The starting design was a 64-residue minibinder directed against the UPF0301 protein CMF62_06995 from Pseudomonadota. It lay with its first helix across strands of the target, while its fourth helix and a preceding loop met neighbouring target loops. All structures described here, and every gain, loss or absence of change, were computed rather than measured.

Target sequence: MQDADKFMTGLQNTLLVASPALNDTPWENTVIYICSHTEEGTMGVVINRPLEDITFTEITSELEIPRSSSAGDPVIFSGGPVEINRGFVLHNDGYQHESTMRIAPNINLSATSDIVTAIARGTAPEDLNFCLGYSGWDSGQLEQELVENSWFTLSADTDILYKTPPEQRHDACMKKLGLDPSRISVPHGSA

Starting binder sequence: MALLFKMQLKYFAEEEGISEEELLERLKKAAQEEGYTEEEIEEIIDSDEKSGDFFFYFYSKLRQ

Predicted structure:
Amino acid sequence: MQDADKFMTGLQNTLLVASPALNDTPWENTVIYICSHTEEGTMGVVINRPLEDITFTEITSELEIPRSSSAGDPVIFSGGPVEINRGFVLHNDGYQHESTMRIAPNINLSATSDIVTAIARGTAPEDLNFCLGYSGWDSGQLEQELVENSWFTLSADTDILYKTPPEQRHDACMKKLGLDPSRISVPHGSA
Amino acid sequence: MALLFKMQLKYFAEEEGISEEELLERLKKAAQEEGYTEEEIEEIIDSDEKSGDFFFYFYSKLRQ
């Protein structure tokens, strides 16, 4: 069990990496970027679950936002079950709006329609994760899950966020943690 | 209060150098000046769907 003091200093700008304890749950193999972590609760977005049935074109059509020929076409992720009709876009410092919240150097959160318009015009950075919905934890809930070893924690890494294909992100995190399952190759659990 | 609204409140209060409570009070006052009742405001800020847009609209008015 890790020292409780880690939980008290905040986990904003951290990656939660699903441990084997979450196998056979809806959270299996997820990687979650933590946008905000306070005593009142925690907000994060899953960054490795693409939605196969929703495209950026459908989002812009629904919002009646015109697309230019240079428009981006980002993969759309399920960020979590809360507010599934709102975009929560993590992106680099190449875009700023008065509603944009800076989480860390080169990691920003935009959650209003301005970012959708920028993507549609081809003026937003390509380094982005477009998530529908977010994951929320009540006060104390994430901390209890950490005590139960449900998640490994890893400092945020823009290479993982922006340059690593979604299907490789969990393994990339495990590799950085020194827990790469391909090198262990055993049938019993690890953590 | 919805988690997105809480995050917005914390972030922008730090940007302004004021407490979250003071920023919340300013947002509520701005909304009341446009005819929102206190009951309507409380319902909106508890709403996952509405609270983010409420924050952005009234915060941008405070910054003008």
């Amino acid at each position: 069990m890790q020292d409780a003091d880690k939980f008290m200093t905040g986990l904003q700008n951290t990656l939660l990496v699903a441990s084997p304890a979450l196998n056979d749950t809806p959270w299996e193999n997820t990687v979650i970027y933590i946008c905000s972590h306070t005593e009142e609760g925690t907000m994060g977005v899953v960054i490795n679950r693409p939605l196969e049935d929703i495209t950026f074109t459908e989002i812009t059509s629904e919002l009646e936002i015109p697309r230019s020929s240079s428009a981006g076409d980002p993969v759309i992720f399920s960020g979590g079950p809360v507010e599934i009709n709102r975009g929560f876009v993590l992106h680099n410092d190449g875009y700023q709006h008065e509603s944009t919240m800076r989480i860390a150097p080169n990691i920003n959160l935009s959650a209003t329609s301005d970012i959708v318009t920028a993507i549609a015009r081809g003026t937003a950075p390509e380094d982005l994760n477009f998530c529908l919905g977010y994951s929320g934890w009540d006060s104390g809930q994430l901390e209890q899950e950490l005590v139960e070893n449900s998640w490994f924690t890893l400092s945020a890494d823009t290479d993982i966020l922006y340059k690593t294909p979604p299907e490789q992100r969990h393994d990339a995190c495990m590799k950085k943690l020194g827990l790469d399952p391909s090198r262990i190759s055993v049938p019993h659990g690890s953590a | 209060m919805a988690l997105l609204f809480k995050m917005q409140l914390k972030y922008f209060a730090e940007e302004e150098g004021i407490s979250e409570e003071e920023l919340l009070e300013r947002l509520k006052k701005a909304a009341q000046e446009e005819g929102y009742t206190e009951e309507e405001i409380e319902e909106i800020i508890d709403s996952d769907e509405k609270s983010g847009d409420f924050f952005f609209y009234f915060y941008s008015k405070l910054r003008q």

On the first helix, Leu3 rested against the target's Gly41, Tyr134 and Gly136, and Leu4 against its Phe88. The binder's Met7 lay among Cys35, Ser36, Met101, Ile103 and Leu109. That target methionine was also touched by the binder's Gln8, Tyr11 and Phe12. On the fourth helix, Asp53 formed a salt bridge with the target's Arg86, and Phe56 leaned on the loop around its Ser99. Each variant was built on, and compared with, the best design so far, termed the incumbent.

The first variant, leucine 3 to glutamine, was predicted to bind about as strongly as the incumbent. Glutamine kept the contacts with the target's Gly41 and Tyr134, exchanged Gly136 for Thr42, and formed hydrogen bonds to the backbone of Thr42 and Trp137. These polar contacts may have just repaid the loss of a hydrophobic side chain. The starting design was kept.

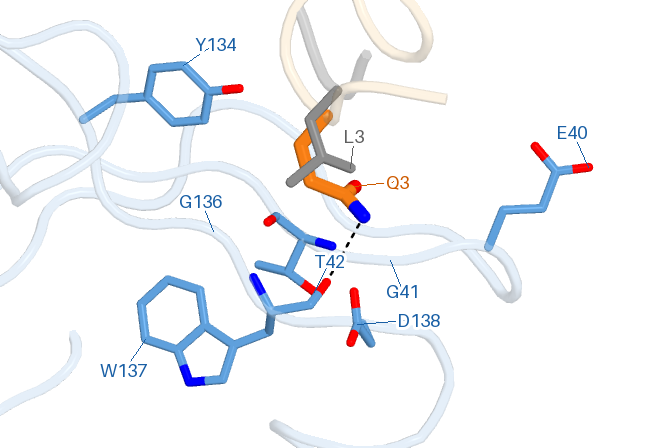
Leucine 3 to glutamine, with the old side chain in gray, the new one in orange and target residues, including Thr42, Tyr134 and Trp137, in blue. Dashes in these pictures mark polar contacts in a single prediction; the text counts only contacts that most of the models share.

Changing methionine 7 to phenylalanine probably made no difference to predicted binding. The ring reached the target's Cys35, Ser36, Met101 and Leu109, as methionine had, but missed Ile103. This largely hydrophobic site apparently accepted another large nonpolar residue without rewarding it, and methionine stayed.

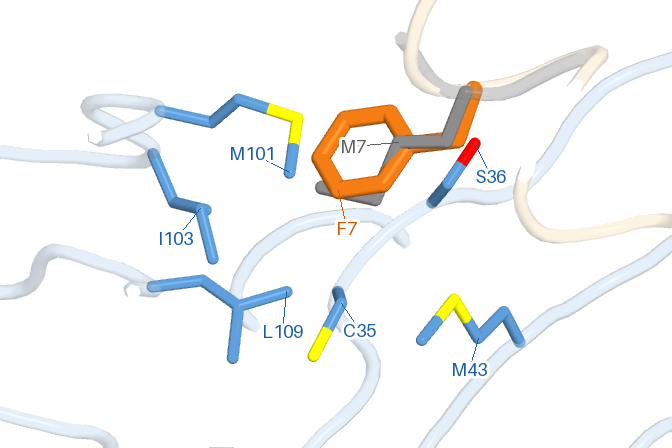
Methionine 7 to phenylalanine among the target's Cys35, Met101, Ile103 and Leu109.

With aspartate 48 mutated to glutamate, computed binding held steady. In the binder's loop, aspartate had touched the target's Val82 and sat close to the like charge of Glu83. The longer glutamate kept Val82, left Glu83 and hydrogen-bonded to Tyr134. Although this looked chemically favourable, it brought no evident benefit and was not adopted.

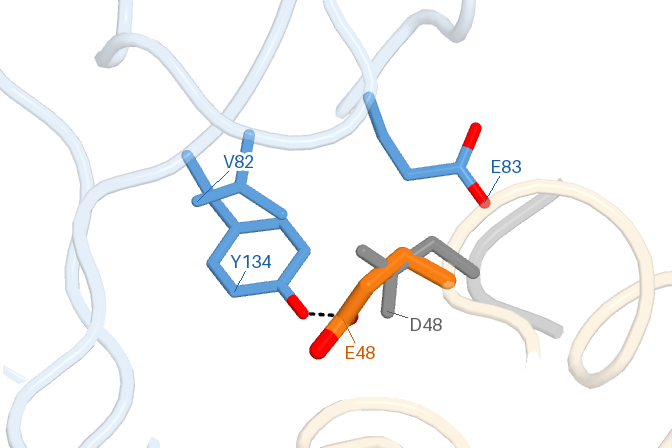
Aspartate 48 to glutamate near the target's Val82, Glu83 and Tyr134.

The complex bearing glutamine 8 to glycine was predicted to be tighter than the incumbent's. Glutamine had lain against the target's Met101, which glycine only grazed. Elsewhere, the binder's Ser60 gained a hydrogen bond to Glu98, and its Asp48 no longer approached Glu83. Removing a polar side chain from beside the methionine may have let the helix settle better, but the contacts offered no firm explanation, and glycine ordinarily destabilizes helices. This variant became the incumbent.

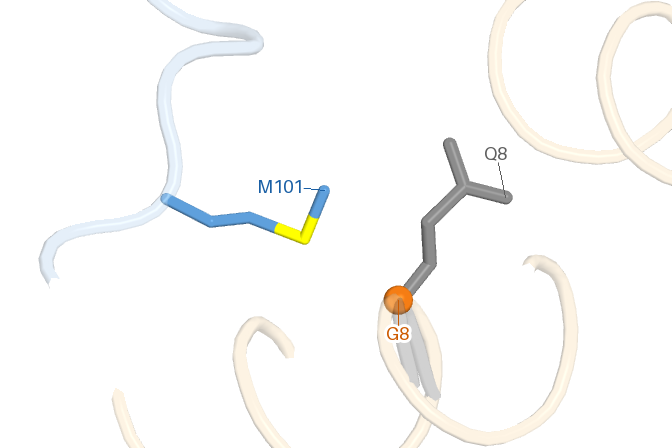
Glutamine 8 to glycine beside the target's Met101.

The new incumbent was altered by leucine 3 to glutamine, and its predicted grip loosened greatly. Leucine had by now spread over the target's Gly41, Thr42, Met43, Tyr134 and Gly136, whereas the variant could not be placed with confidence. A mutation tolerated earlier thus seemed to depend on its background, and leucine was retained.

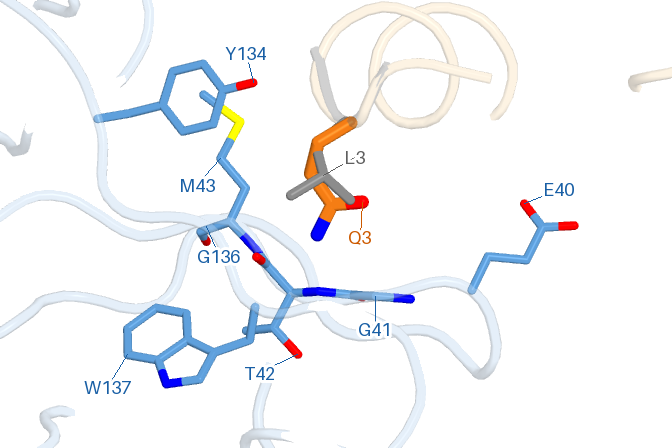
Leucine 3 to glutamine, overlaid on the earlier pose near the target's Gly41, Met43 and Tyr134.

A variant combining leucine 3 to proline with glycine 52 to alanine was expected to bind far more weakly. No reliable arrangement of the complex emerged. Proline would shorten the side chain facing the target's Tyr134 and constrain the first helix, while alanine would add a methyl group where the fourth helix skimmed Arg86. Their effects could not be separated, and both were discarded.

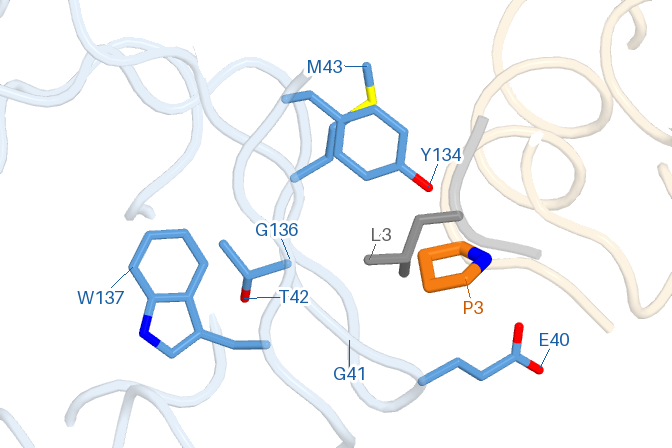
Leucine 3 to proline, superposed on the earlier pose beside the target's Gly41, Tyr134 and Gly136.

Mutating leucine 4 to phenylalanine gave a probable improvement in modelled binding. Leucine had reached only the target's Arg86 and Phe88. Phenylalanine kept both and extended to Met43, Met101, Ala111 and Tyr134, suggesting that the ring filled a hydrophobic recess that leucine had left partly empty. Its backbone also hydrogen-bonded to Tyr134, and at the target's Glu98 a salt bridge from Arg63 replaced the bond from Ser60. Phe4 joined Gly8 in the incumbent.

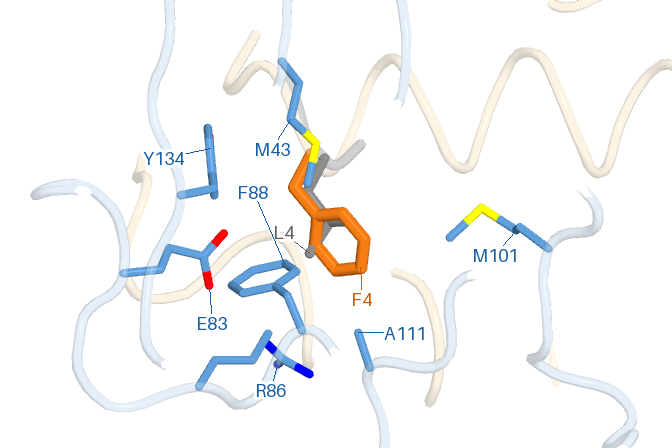
Leucine 4 to phenylalanine among the target's Met43, Phe88, Met101 and Tyr134.

On changing phenylalanine 12 to leucine, predicted binding deteriorated sharply. The ring had covered the target's Ser99 and Met101, and without it the binder's position became uncertain. Since leucine is also hydrophobic, the size or flat face of the ring probably mattered. Phenylalanine was kept.

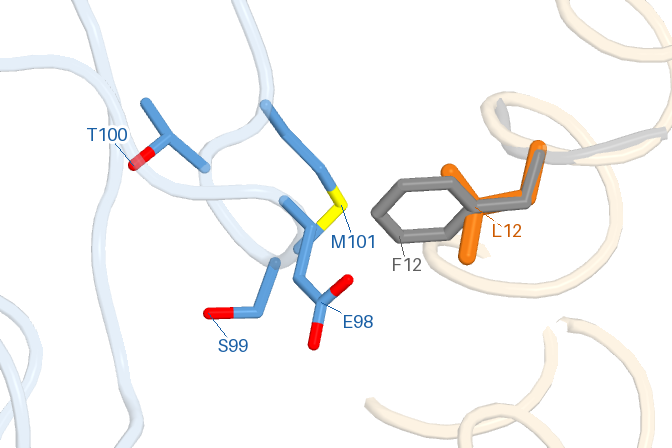
Phenylalanine 12 to leucine, laid onto the earlier pose by the target's Ser99 and Met101.

The complex carrying both leucine 3 to glutamine and methionine 7 to phenylalanine was modelled as much looser. It had no dependable structure from which to read new contacts. Each mutation had been neutral in the starting design, but the glutamine had since proved costly alone, so the phenylalanine could not be singled out. Neither was carried forward.

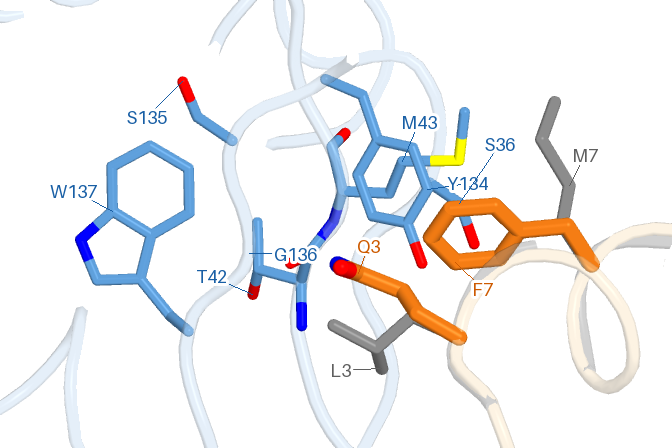
Methionine 7 to phenylalanine and leucine 3 to glutamine, overlaid on the earlier pose near the target's Ser36, Met43 and Tyr134.

Introducing leucine 3 to phenylalanine together with tyrosine 11 to phenylalanine markedly weakened the computed hold on the target. The pose was again unresolved. A ring at position 3 might have crowded the target's Gly41 and Gly136, and position 11, which had hydrogen-bonded to the backbone of Arg102, lost its hydroxyl. Either could have been responsible, and the incumbent stood.

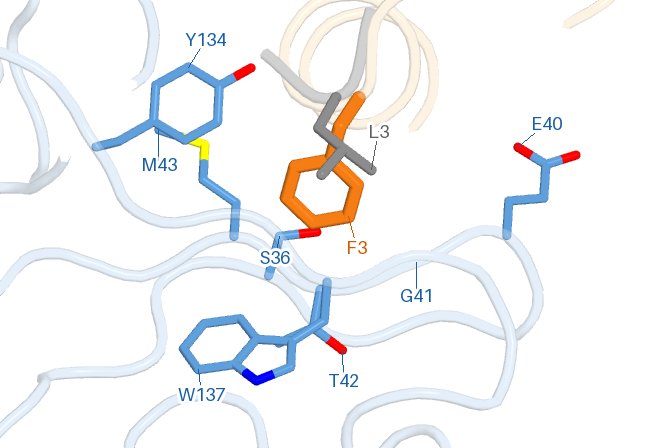
Leucine 3 to phenylalanine, superposed on the earlier pose near the target's Gly41, Met43 and Tyr134.

Leucine 3 to glutamine, evaluated alone in the Phe4 background, was predicted to bind far less strongly. Leucine's contacts with the target's Gly41, Tyr134 and Gly136 gave way to no credible model. The larger neighbour at position 4 had evidently not restored the original tolerance, and the mutation was dropped.

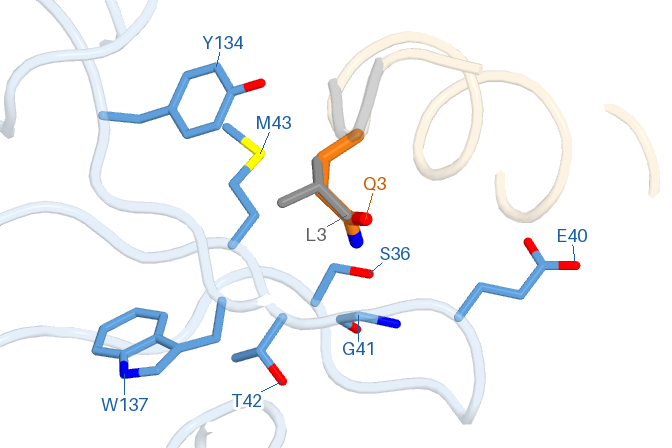
Leucine 3 to glutamine, laid onto the earlier pose beside the target's Gly41, Thr42 and Tyr134.

Pairing phenylalanine 4 to valine with phenylalanine 12 to leucine caused a large predicted impairment. Both rings had touched the target's Met101, and no convincing placement survived their removal. Valine would be expected to underfill the recess by Phe88, but the leucine had already been damaging alone, so valine's own cost remained unknown. Both rings stayed.

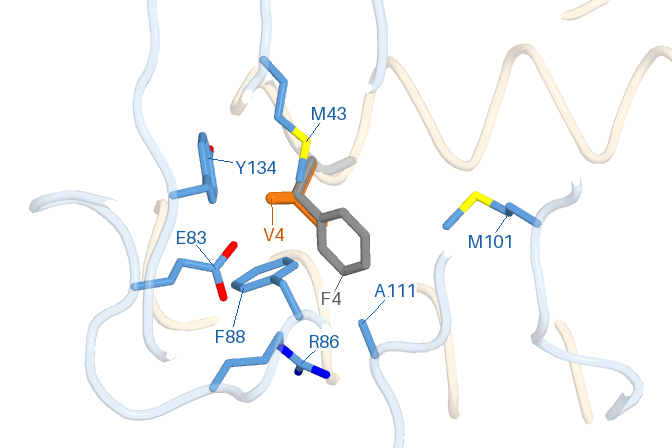
Phenylalanine 4 to valine, overlaid on the earlier pose among the target's Met43, Phe88 and Tyr134.

With methionine 7 changed to valine, computed binding fell steeply. Methionine had stretched across the target's Cys35, Ser36, Met43, Met101, Ile103 and Leu109, and the variant lacked a trustworthy pose. Given the earlier tolerance of phenylalanine, valine was probably too short, and its branching also suits helices poorly. Methionine was retained.

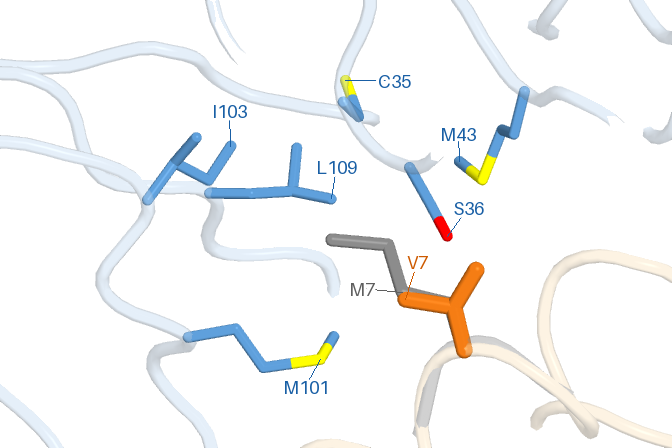
Methionine 7 to valine, superposed on the earlier pose among the target's Cys35, Ile103 and Leu109.

The complex bearing phenylalanine 56 to tyrosine and serine 60 to histidine was predicted to be tighter. Tyrosine preserved the contacts with the target's Ser99 and Thr112 and added a hydrogen bond to the Ser99 backbone. Serine had scarcely reached Glu98, whereas histidine rested on it and hydrogen-bonded to Ser99. Rings with polar groups plausibly suited this polar loop, although their separate contributions were untested. Both entered the incumbent.

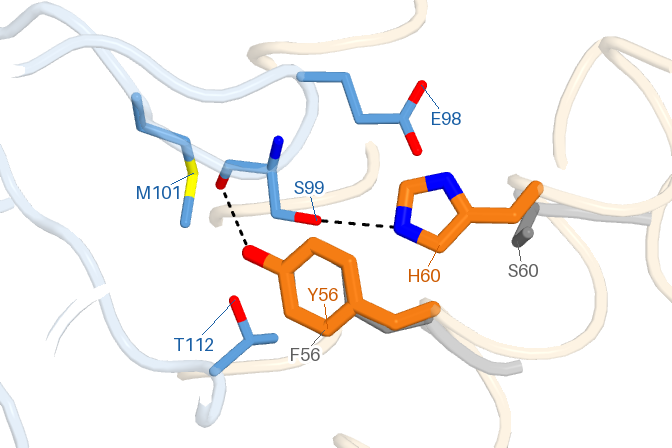
Phenylalanine 56 to tyrosine and serine 60 to histidine beside the target's Glu98, Ser99 and Thr112.

When this design was altered by leucine 3 to glutamine, its modelled grip slackened substantially. Here a pose was obtained, in which glutamine touched the target's Gly41 and Tyr134 but not Gly136, and lacked the hydrogen bonds to Thr42 and Trp137 seen in the first variant. The binder's His60 also lost Glu98 and Ser99. Glutamine may therefore have been tolerable only when its amide found backbone partners, and leucine remained.

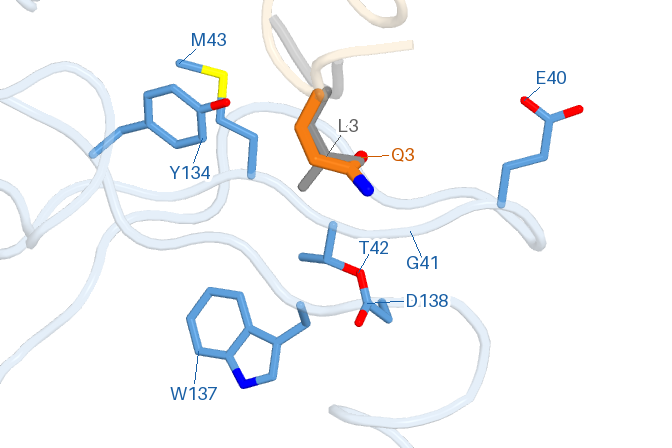
Leucine 3 to glutamine near the target's Gly41, Thr42, Tyr134 and Trp137.

The best design overall carried Phe4, Gly8, Tyr56 and His60. It was predicted to bind far better than the starting design, with a confidently modelled interface.

Final binder sequence: MALFFKMGLKYFAEEEGISEEELLERLKKAAQEEGYTEEEIEEIIDSDEKSGDFFYYFYHKLRQ

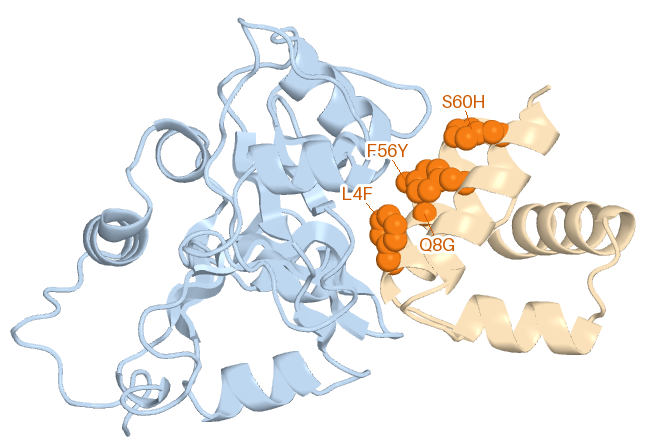
The whole final complex, with the target in pale blue, the binder in pale orange and side chains that differ from the start as orange spheres.

For this target, the predictions favoured a helix presenting large nonpolar side chains around Met101: phenylalanine at binder positions 4 and 12, methionine at 7, and leucine at 3 against the target's Gly41 and Tyr134. Glycine was preferred to glutamine at position 8. Polar contacts bordered this core, with the binder's Tyr11 bonding to the Arg102 backbone and its Lys6 and Asp53 pairing with Glu40 and Arg86, though none was tested alone. Tyrosine at 56 and histidine at 60 were jointly favoured against the target's Ser99 loop. The predictions argued against shrinking positions 7 or 12, and against glutamine at position 3 once the surrounding interface had changed.